# Editing a minibinder against a Rhizobiaceae sigma factor

The target was a sigma-70 family RNA polymerase sigma factor from Rhizobiaceae.

Target sequence: MANADDESDEDLRPLTRRQKDGTLFFRAPEVVEELRRVLQRPVDDLVAKKRTVSSAVLVYVMRHLRPPRETKWFIELWEELRRRVSYMAYKQAEGLSPQRARDVSQAVCDWFREELFSGADKADVFEACFKKVIILRTLDEIRKVRRRDQIEKNDVEFQNDDGSYRDLVDAINLRNIGRSMPRGEAAAQLNRILSQLTPRERDAVLAVHGEGLAESSSNPNEITASSKLGISDRRVRKLLANAEKRASANEEE

Starting binder sequence: MMTLSEARSVAFDIALKAGFLPIDMAKFKEDVEDLYDESFSDEDFIKRAKKHFAKKREEAENQ

Backbone model:
């Protein structure tokens, strides 16, 4: 039967990720001391004091302490840590519009969750230099949002050109129907099919076939469906394939 | 409609309530993206996500 002394005497999980100079990341001495105190006590004590516990210690607990099936304490610690990351990212992004600052904050939180729970040593940086890592990632996300805003600005300038009506019909595999019927009927059929797509499917179809954008490009100056929508080329292809499948299913009705 | 990042956050909470651990969530990453893309609204996504993780929980318990 394990007792509390077994947890307090246990070696901390070592950090294995290396810095650029080849040395290991390391926890600050005050983080190590705090960890030793926290790990000697039941997790309920940690939850009660969650707002006063350093973020590096919360990260360690959430990475390495295996909860039982009941996850209430885990959810409470996660909510506290998420709140800290969200606040830091939002505050740093306040130079953007409120909507863009929320977008940055959400993206940083999404990235943080994925890194934290990856099971890999890339989360070691959160135990070694939590604040700095969040600040640096937030700057990356601000740059991405600014690049997407520039792309959307340029796209508005191109939107004065109509997308080809025929290209859109061809793209969602209405070629046989559209070619065999008057333009008014083809337009009505197209509108019906578009109304049956999900919003993401519709966005992809309109970007590629309405506006004539490539799915992706090696040219960073070219506006593509991938760059316009802010998603991978693989996801654009999947959205287009799903739209075609949905359009084909609706024709059989 | 919520963004994919917001949808991932919502799905993560739904999966936790269904009894999945965060370490188990890595294998459902593409599932969540697919659910988001296939959903017509925020409400539709939430319904689909709850159904999805309830089914996955059942499958895990039957193994």
């Amino acid at each position: 039967m394990a007792n509390a002394d077994d947890e307090s005497d246990e070696d901390l999980r070592p950090l294995t990720r290396r810095q650029k100079d080849g040395t290991l990341f390391f926890r600050a001495p005050e983080v190590v001391e705090e960890l030793r105190r926290v790990l000697q006590r039941p997790v309920d004590d940690l939850v009660a004091k969650k707002r006063t516990v350093s973020s590096a210690v919360l990260v360690y607990v959430m990475r390495h302490l295996r909860p039982p099936r009941e996850t209430k304490w885990f959810i409470e610690l996660w909510e506290e840590l998420r709140r800290r990351v969200s606040y830091m990212a939002y505050k740093q992004a306040e130079g953007l519009s409120p909507q863009r600052a929320r977008d940055v904050s959400q993206a940083v939180c999404d990235w943080f969750r994925e890194e934290l729970f990856s099971g890999a040593d890339k989360a070691d940086v959160f135990e070694a230099c939590f604040k700095k890592v969040i600040i640096l990632r937030t700057l990356d996300e601000i740059r991405k949002v600014r690049r997407r805003d520039q792309i959307e600005k340029n796209d508005v300038e191109f939107q004065n050109d109509d997308g080809s009506y025929r290209d859109l019909v061809d793209a969602i595999n209405l070629r046989n129907i559209g070619r065999s019927m008057p333009r008014g009927e083809a337009a009505a059929q197209l509108n019906r099919i578009l109304s049956q797509l999900t919003p993401r499917e519709r966005d992809a179809v309109l970007a590629v076939h309405g506006e004539g954008l490539a799915e992706s490009s090696s040219n960073p100056n070219e506006i593509t469906a991938s760059s316009k929508l802010g998603i991978s080329d693989r996801r654009v292809r999947k959205l287009l394939a799903n739209a075609e499948k949905r359009a084909s299913a609706n024709e059989e009705e | 409609m919520m963004t994919l990042s917001e949808a991932r956050s919502v799905a993560f909470d739904i999966a936790l309530k269904a009894g999945f651990l965060p370490i188990d969530m890595a294998k459902f990453k593409e599932d969540v993206e697919d659910l988001y893309d296939e959903s017509f609204s925020d409400e539709d996504f939430i319904k689909r996500a709850k159904k999805h993780f309830a089914k996955k929980r059942e499958e895990a318990e039957n193994q």

Nothing here was measured: every structure and every effect on binding is a computed prediction.

## Step 1: Met1Thr

The binder's N-terminal Met1 rested against target Pro199 and was changed to threonine. The predicted change in binding was essentially nil, so the starting design remained the current lead. Thr1 found no lasting partner, and the pose shifted, with binder Leu21 replacing Pro22 against target Phe74. The methionine contact appeared dispensable.

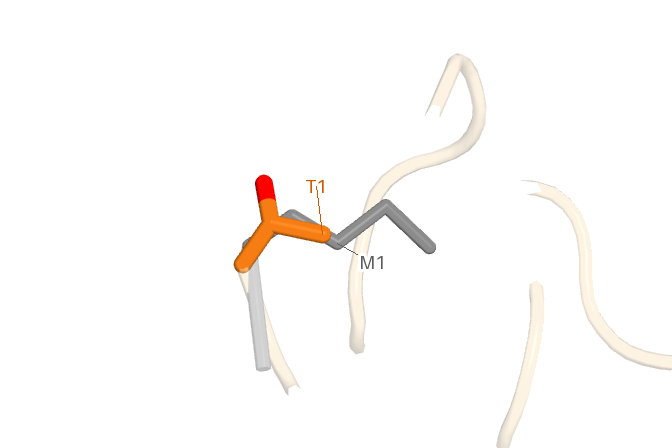
Met1Thr, with the old binder laid onto the new pose, the old side chain gray and the new one orange; target residues, blue in close-ups, are too distant to appear here. These views use one predicted model apiece and draw its polar contacts as dashes; the text follows the consensus of the predictions, so the two can differ.

## Step 2: Ser5Asp

Ser5, in the binder's first helix, lay against target Gln106 and Asp110 and made a backbone hydrogen bond to Gln106. Carrying Ser5Asp, the binder was predicted to bind less well than the current lead, and the edit was dropped. No reliable pose emerged, but repulsion between the new carboxylate and Asp110 was a plausible cause.

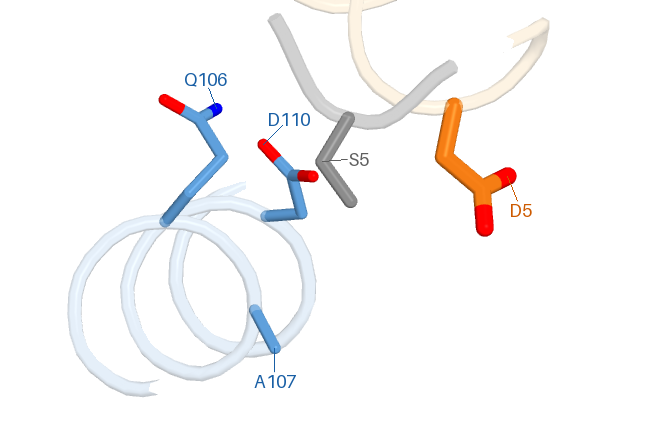
Ser5Asp beside target Gln106, Ala107 and Asp110.

## Step 3: Ser39Phe

Ser39, in a binder loop, only grazed target Thr198 and Pro199. Placed in the current lead, Ser39Phe left predicted binding about where it was and was not kept. A few contacts rearranged elsewhere, but the ring engaged those two residues no more than serine had, so its bulk probably went unused.

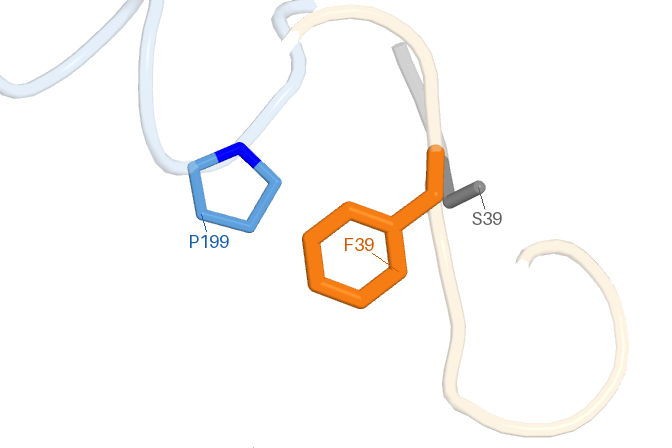
Ser39Phe near target Pro199.

## Step 4: Leu16Val/Ile23Gln

Binder Leu16, in the first helix, leaned on target Ile75, while the loop residue Ile23 skimmed target Arg66, Phe117, Ser118 and Gly119. The Leu16Val/Ile23Gln variant was modelled as affinity-lowering and was set aside. It could not be placed with confidence. Valine may have been too short to fill leucine's place, although the effects of the two edits could not be separated.

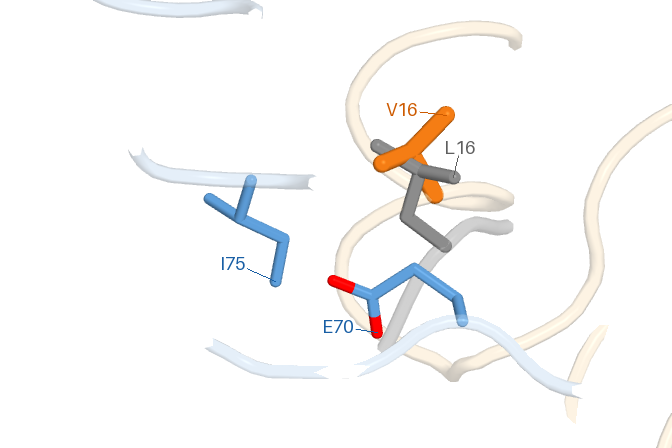
Leu16Val with target Glu70 and Ile75.

## Step 5: Phe12Tyr

Phe12 projected from the binder's first helix into a patch formed by target Trp78, Arg113 and Phe117. The Phe12Tyr variant's predicted grip was looser than before, so phenylalanine stayed. There was no trustworthy pose to inspect. Tyrosine adds only a hydroxyl, which suggested that this largely aromatic patch lacked either room or a partner for a polar group.

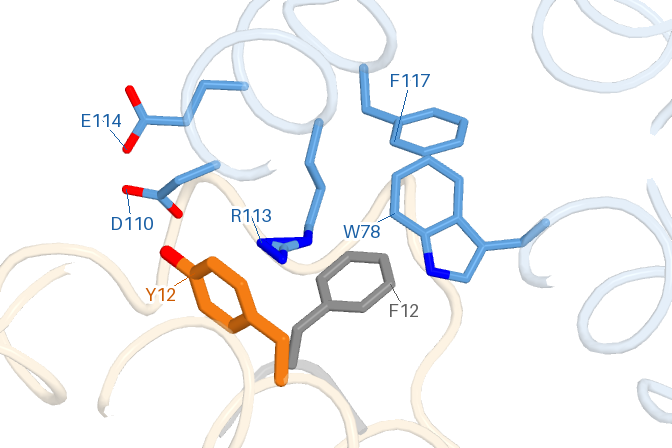
Phe12Tyr among target Trp78, Asp110, Arg113, Glu114 and Phe117.

## Step 6: Phe12Tyr/Asp13Pro

The same tyrosine was paired with proline at binder Asp13, which had formed a salt bridge with target Arg82. The computed change in binding was a decrease, and neither edit was retained. The binding geometry was uncertain. Proline removes the charge and tends to break helices, but tyrosine alone had already been unfavorable, so proline's share was unknown.

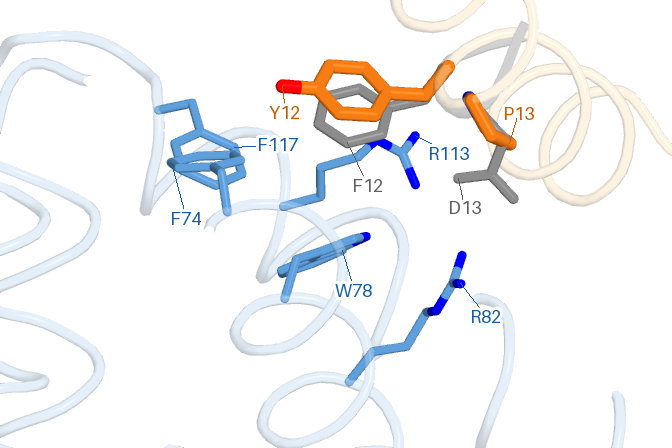
Phe12Tyr/Asp13Pro laid onto the earlier pose, with target Phe74, Trp78, Arg82, Arg113 and Phe117.

## Step 7: Met25Tyr

Met25, in the binder's second helix, had no persistent contact with the target. With Met25Tyr, the binder improved in predicted binding and became the current lead. Tyr25 hydrogen-bonded to target Arg113 and lay against Arg113, Glu114 and Phe117. Nearby, binder Leu21 picked up target Phe74, while Pro22 let go of Phe74 and Phe117. The gain probably came from putting an idle position to work, with a ring for packing and a polar tip suited to charged neighbors.

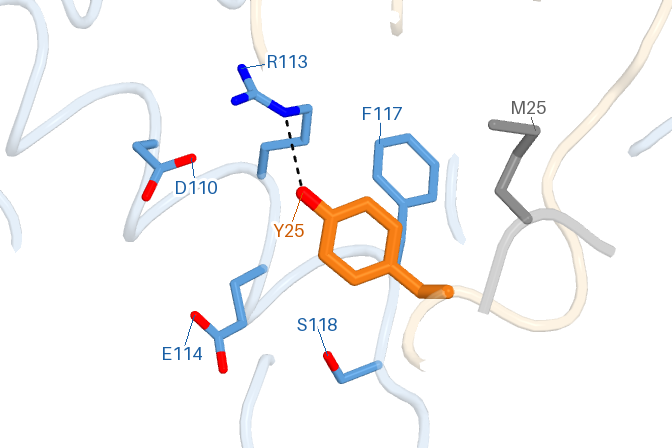
Met25Tyr with target Asp110, Arg113, Glu114, Phe117 and Ser118.

## Step 8: Ser5Tyr

Binder Ser5 now only brushed target Gln106, Asp110 and Arg113. Introduced into the current lead, Ser5Tyr shifted predicted binding favorably and was carried forward. Tyr5 settled against target Gln106, Ala107 and Asp110, and binder Glu6 gained a hydrogen bond to Gln106, although Tyr25 lost its packing against target Phe117. A large neutral ring could apparently cover this stretch of target helix without the repulsion suspected for aspartate.

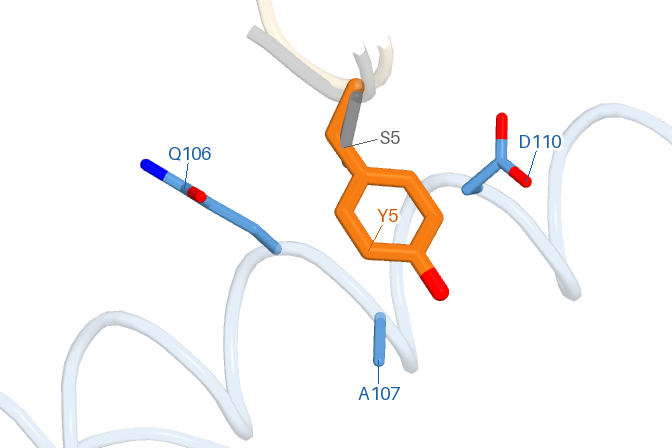
Ser5Tyr beside target Gln106, Ala107 and Asp110.

## Step 9: Ser39Val

Binder Ser39 still made only glancing contact with target Thr198 and Pro199. The Ser39Val variant was predicted to be roughly affinity-preserving, and the current lead stood. Valine remained just as peripheral, and binder Asp37 lost a contact with target Arg200. As with phenylalanine, the side chain seemed too far out to matter much.

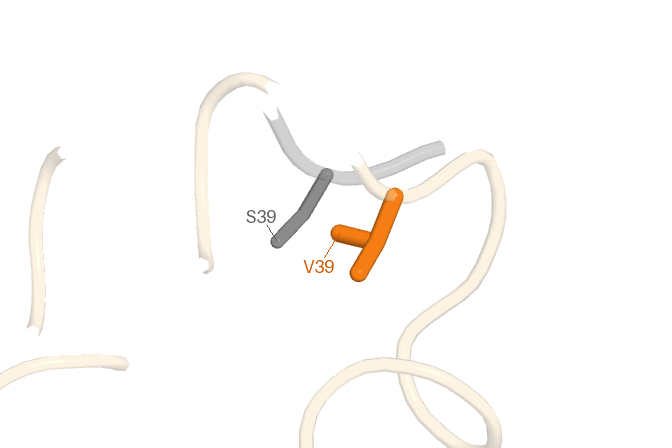
Ser39Val, with no target residue near enough to be drawn.

## Step 10: Phe12Ser

Binder Phe12, still seated against target Trp78, Arg113 and Phe117, was cut back to serine. The variant's modelled hold on the target was far looser than before, and it was discarded. No dependable pose was found. Removing the ring presumably left the aromatic patch uncovered, with only a small polar group in its place.

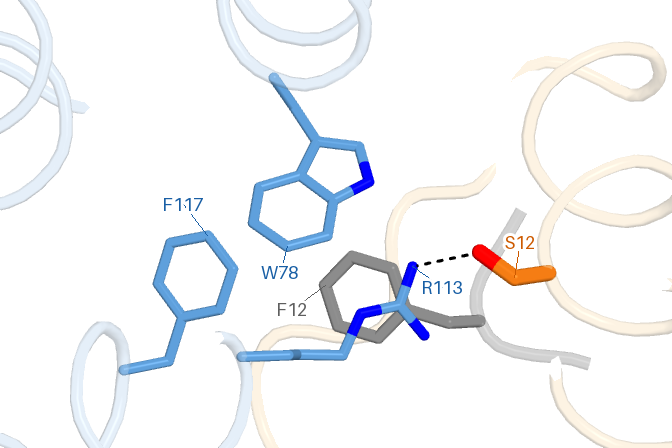
Phe12Ser with target Trp78, Arg113 and Phe117.

## Step 11: Leu16Lys

Binder Leu16, by now touching both Phe74 and Ile75 of the target, was replaced by lysine. The predicted effect on binding was a large decrease, so leucine was retained. The variant had no convincing placement. The likely cost was bringing a charge onto a hydrophobic surface that leucine had fitted well.

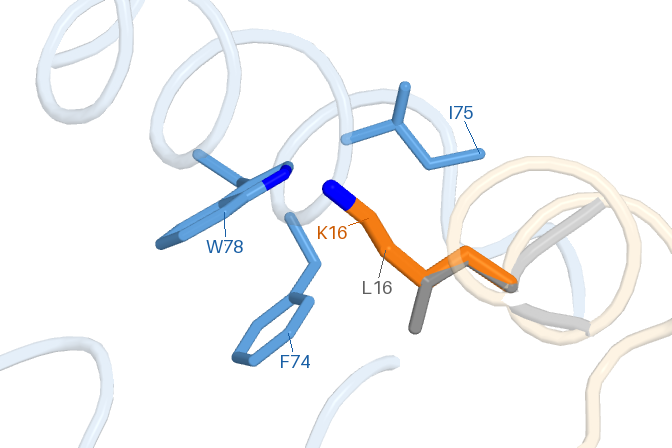
Leu16Lys laid onto the earlier pose, with target Phe74, Ile75 and Trp78.

## Step 12: Phe12Gln

Glutamine was tried in place of binder Phe12, opposite target Trp78, Arg113 and Phe117. Carrying Phe12Gln, the binder was severely impaired in predicted binding, and the current lead was unchanged. The pose was again unresolved. Glutamine reaches farther than serine, so length alone seemed no substitute for a flat, nonpolar ring.

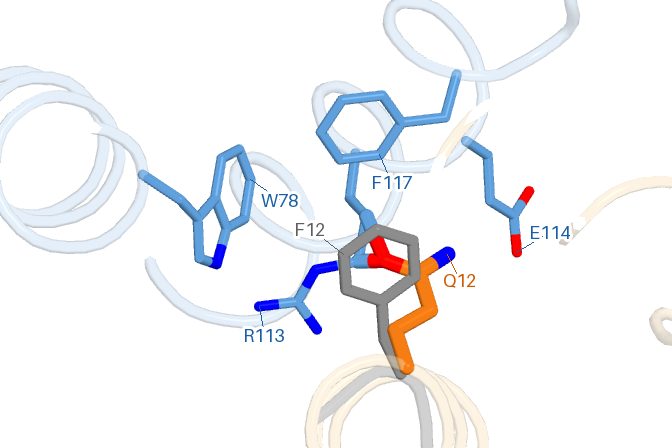
Phe12Gln with target Trp78, Arg113, Glu114 and Phe117.

## Step 13: Ser9Ala

Ser9, in the binder's first helix, had originally hydrogen-bonded to target Arg82 but now only skimmed Arg82 and Arg113. In the current lead, Ser9Ala moved computed binding in a favorable direction and was adopted. Ala9 just reached target Arg113, and binder Arg8 gained packing against target Asp110. These small changes hardly explained the result; alanine's preference for helices may have steadied the segment bearing Tyr5 and Phe12.

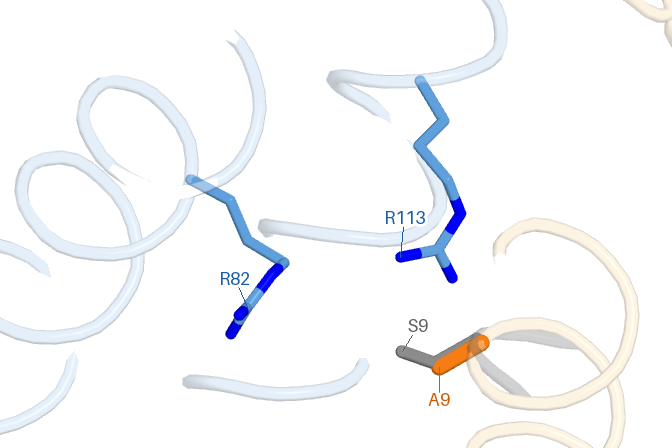
Ser9Ala near target Arg82 and Arg113.

## Step 14: Phe20Leu/Ser39Val

Both edits fell in binder loops, where Phe20 had no stable target contact and Ser39 grazed target Thr198 and Pro199. The Phe20Leu/Ser39Val variant was computed to be affinity-enhancing and became the current lead.

Neither new side chain engaged the target more than its predecessor. Binder Tyr25 regained target Phe117 but lost a hydrogen bond to Asp110, and binder Leu21 came away from Phe117. Binder Arg8 gave up its packing against Asp110 and came near the like-charged target Arg113. This mixed exchange offered no clear explanation. Ser39Val had been neutral in an earlier design, hinting at a role for Phe20Leu, but that edit was never tried alone.

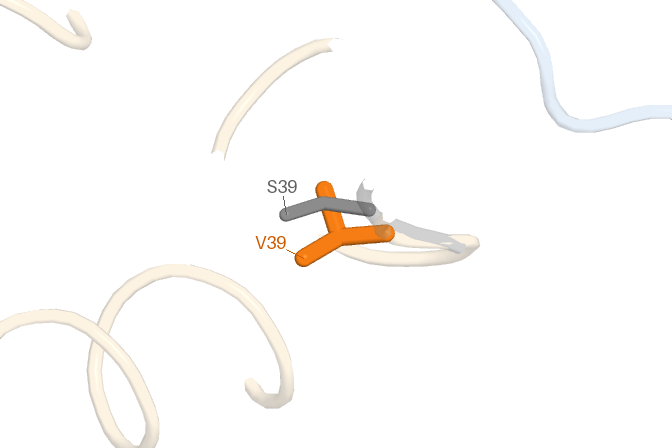
The Ser39Val edit of this pair, with no target residue close enough to show.

## Step 15: Phe12Tyr/Leu21Gln

Binder Phe12 retained its target partners Trp78, Arg113 and Phe117, while the loop residue Leu21 nestled against target Pro67, Thr71 and Phe74. The Phe12Tyr/Leu21Gln variant's predicted grip was much looser than before, and both edits were dropped. No reliable complex emerged. Each edit added polarity at a largely nonpolar contact, a plausible cause, though the contribution of Leu21Gln was not isolated.

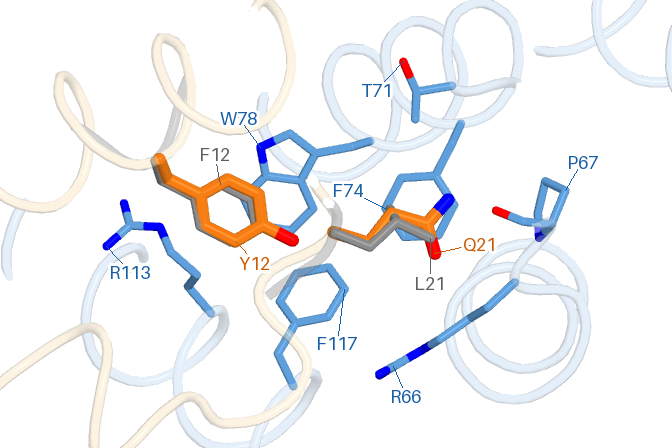
Phe12Tyr/Leu21Gln laid onto the earlier pose, with target Arg66, Pro67, Thr71, Phe74, Trp78, Arg113 and Phe117.

## The final design and what the predictions favored

The best design came from step 14 and carried Ser5Tyr/Ser9Ala/Phe20Leu/Met25Tyr/Ser39Val. It was predicted to bind far better than the starting design, with a confidently modelled interface.

Final binder sequence: MMTLYEARAVAFDIALKAGLLPIDYAKFKEDVEDLYDEVFSDEDFIKRAKKHFAKKREEAENQ

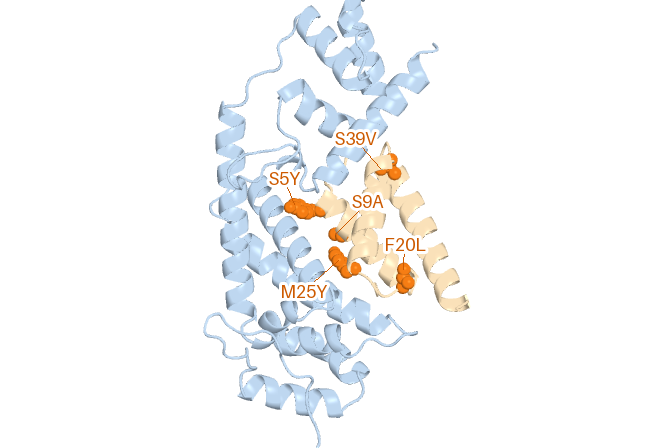
The whole final complex, with the target pale blue, the binder pale orange and the side chains that differ from the start as orange spheres.

The predictions favored a nonpolar center on the binder: phenylalanine at position 12 against target Trp78, Arg113 and Phe117, and leucine at 16 against Phe74, Ile75 and Trp78. Binder Leu21 extended that surface. Beside it, they favored tyrosines at 5 and 25, lying along the more polar target helix from Gln106 to Phe117. Alanine was preferred to serine at 9 despite little direct contact, while single edits at 1 and 39 made little difference.

The final model also held salt bridges from binder Arg8 to target Asp110, from Lys29 to target Glu114, and from the acidic Glu33, Asp34 and Asp37 to target Arg235, with Asp34 also reaching Lys238. Binder Tyr36 rested on target Arg200, and Phe40 on target Leu197 and Thr198. None of these binder positions was edited, so their importance remained untested.

The predictions argued against polar replacements at binder position 12, even tyrosine, against lysine at 16 and against aspartate at 5. Proline at 13, valine at 16 and glutamine at 21 or 23 appeared only in unfavorable pairs, so the case against each was weaker. Overall, the favored binder kept its hydrophobic center intact and placed neutral aromatic side chains at underused helical positions alongside it.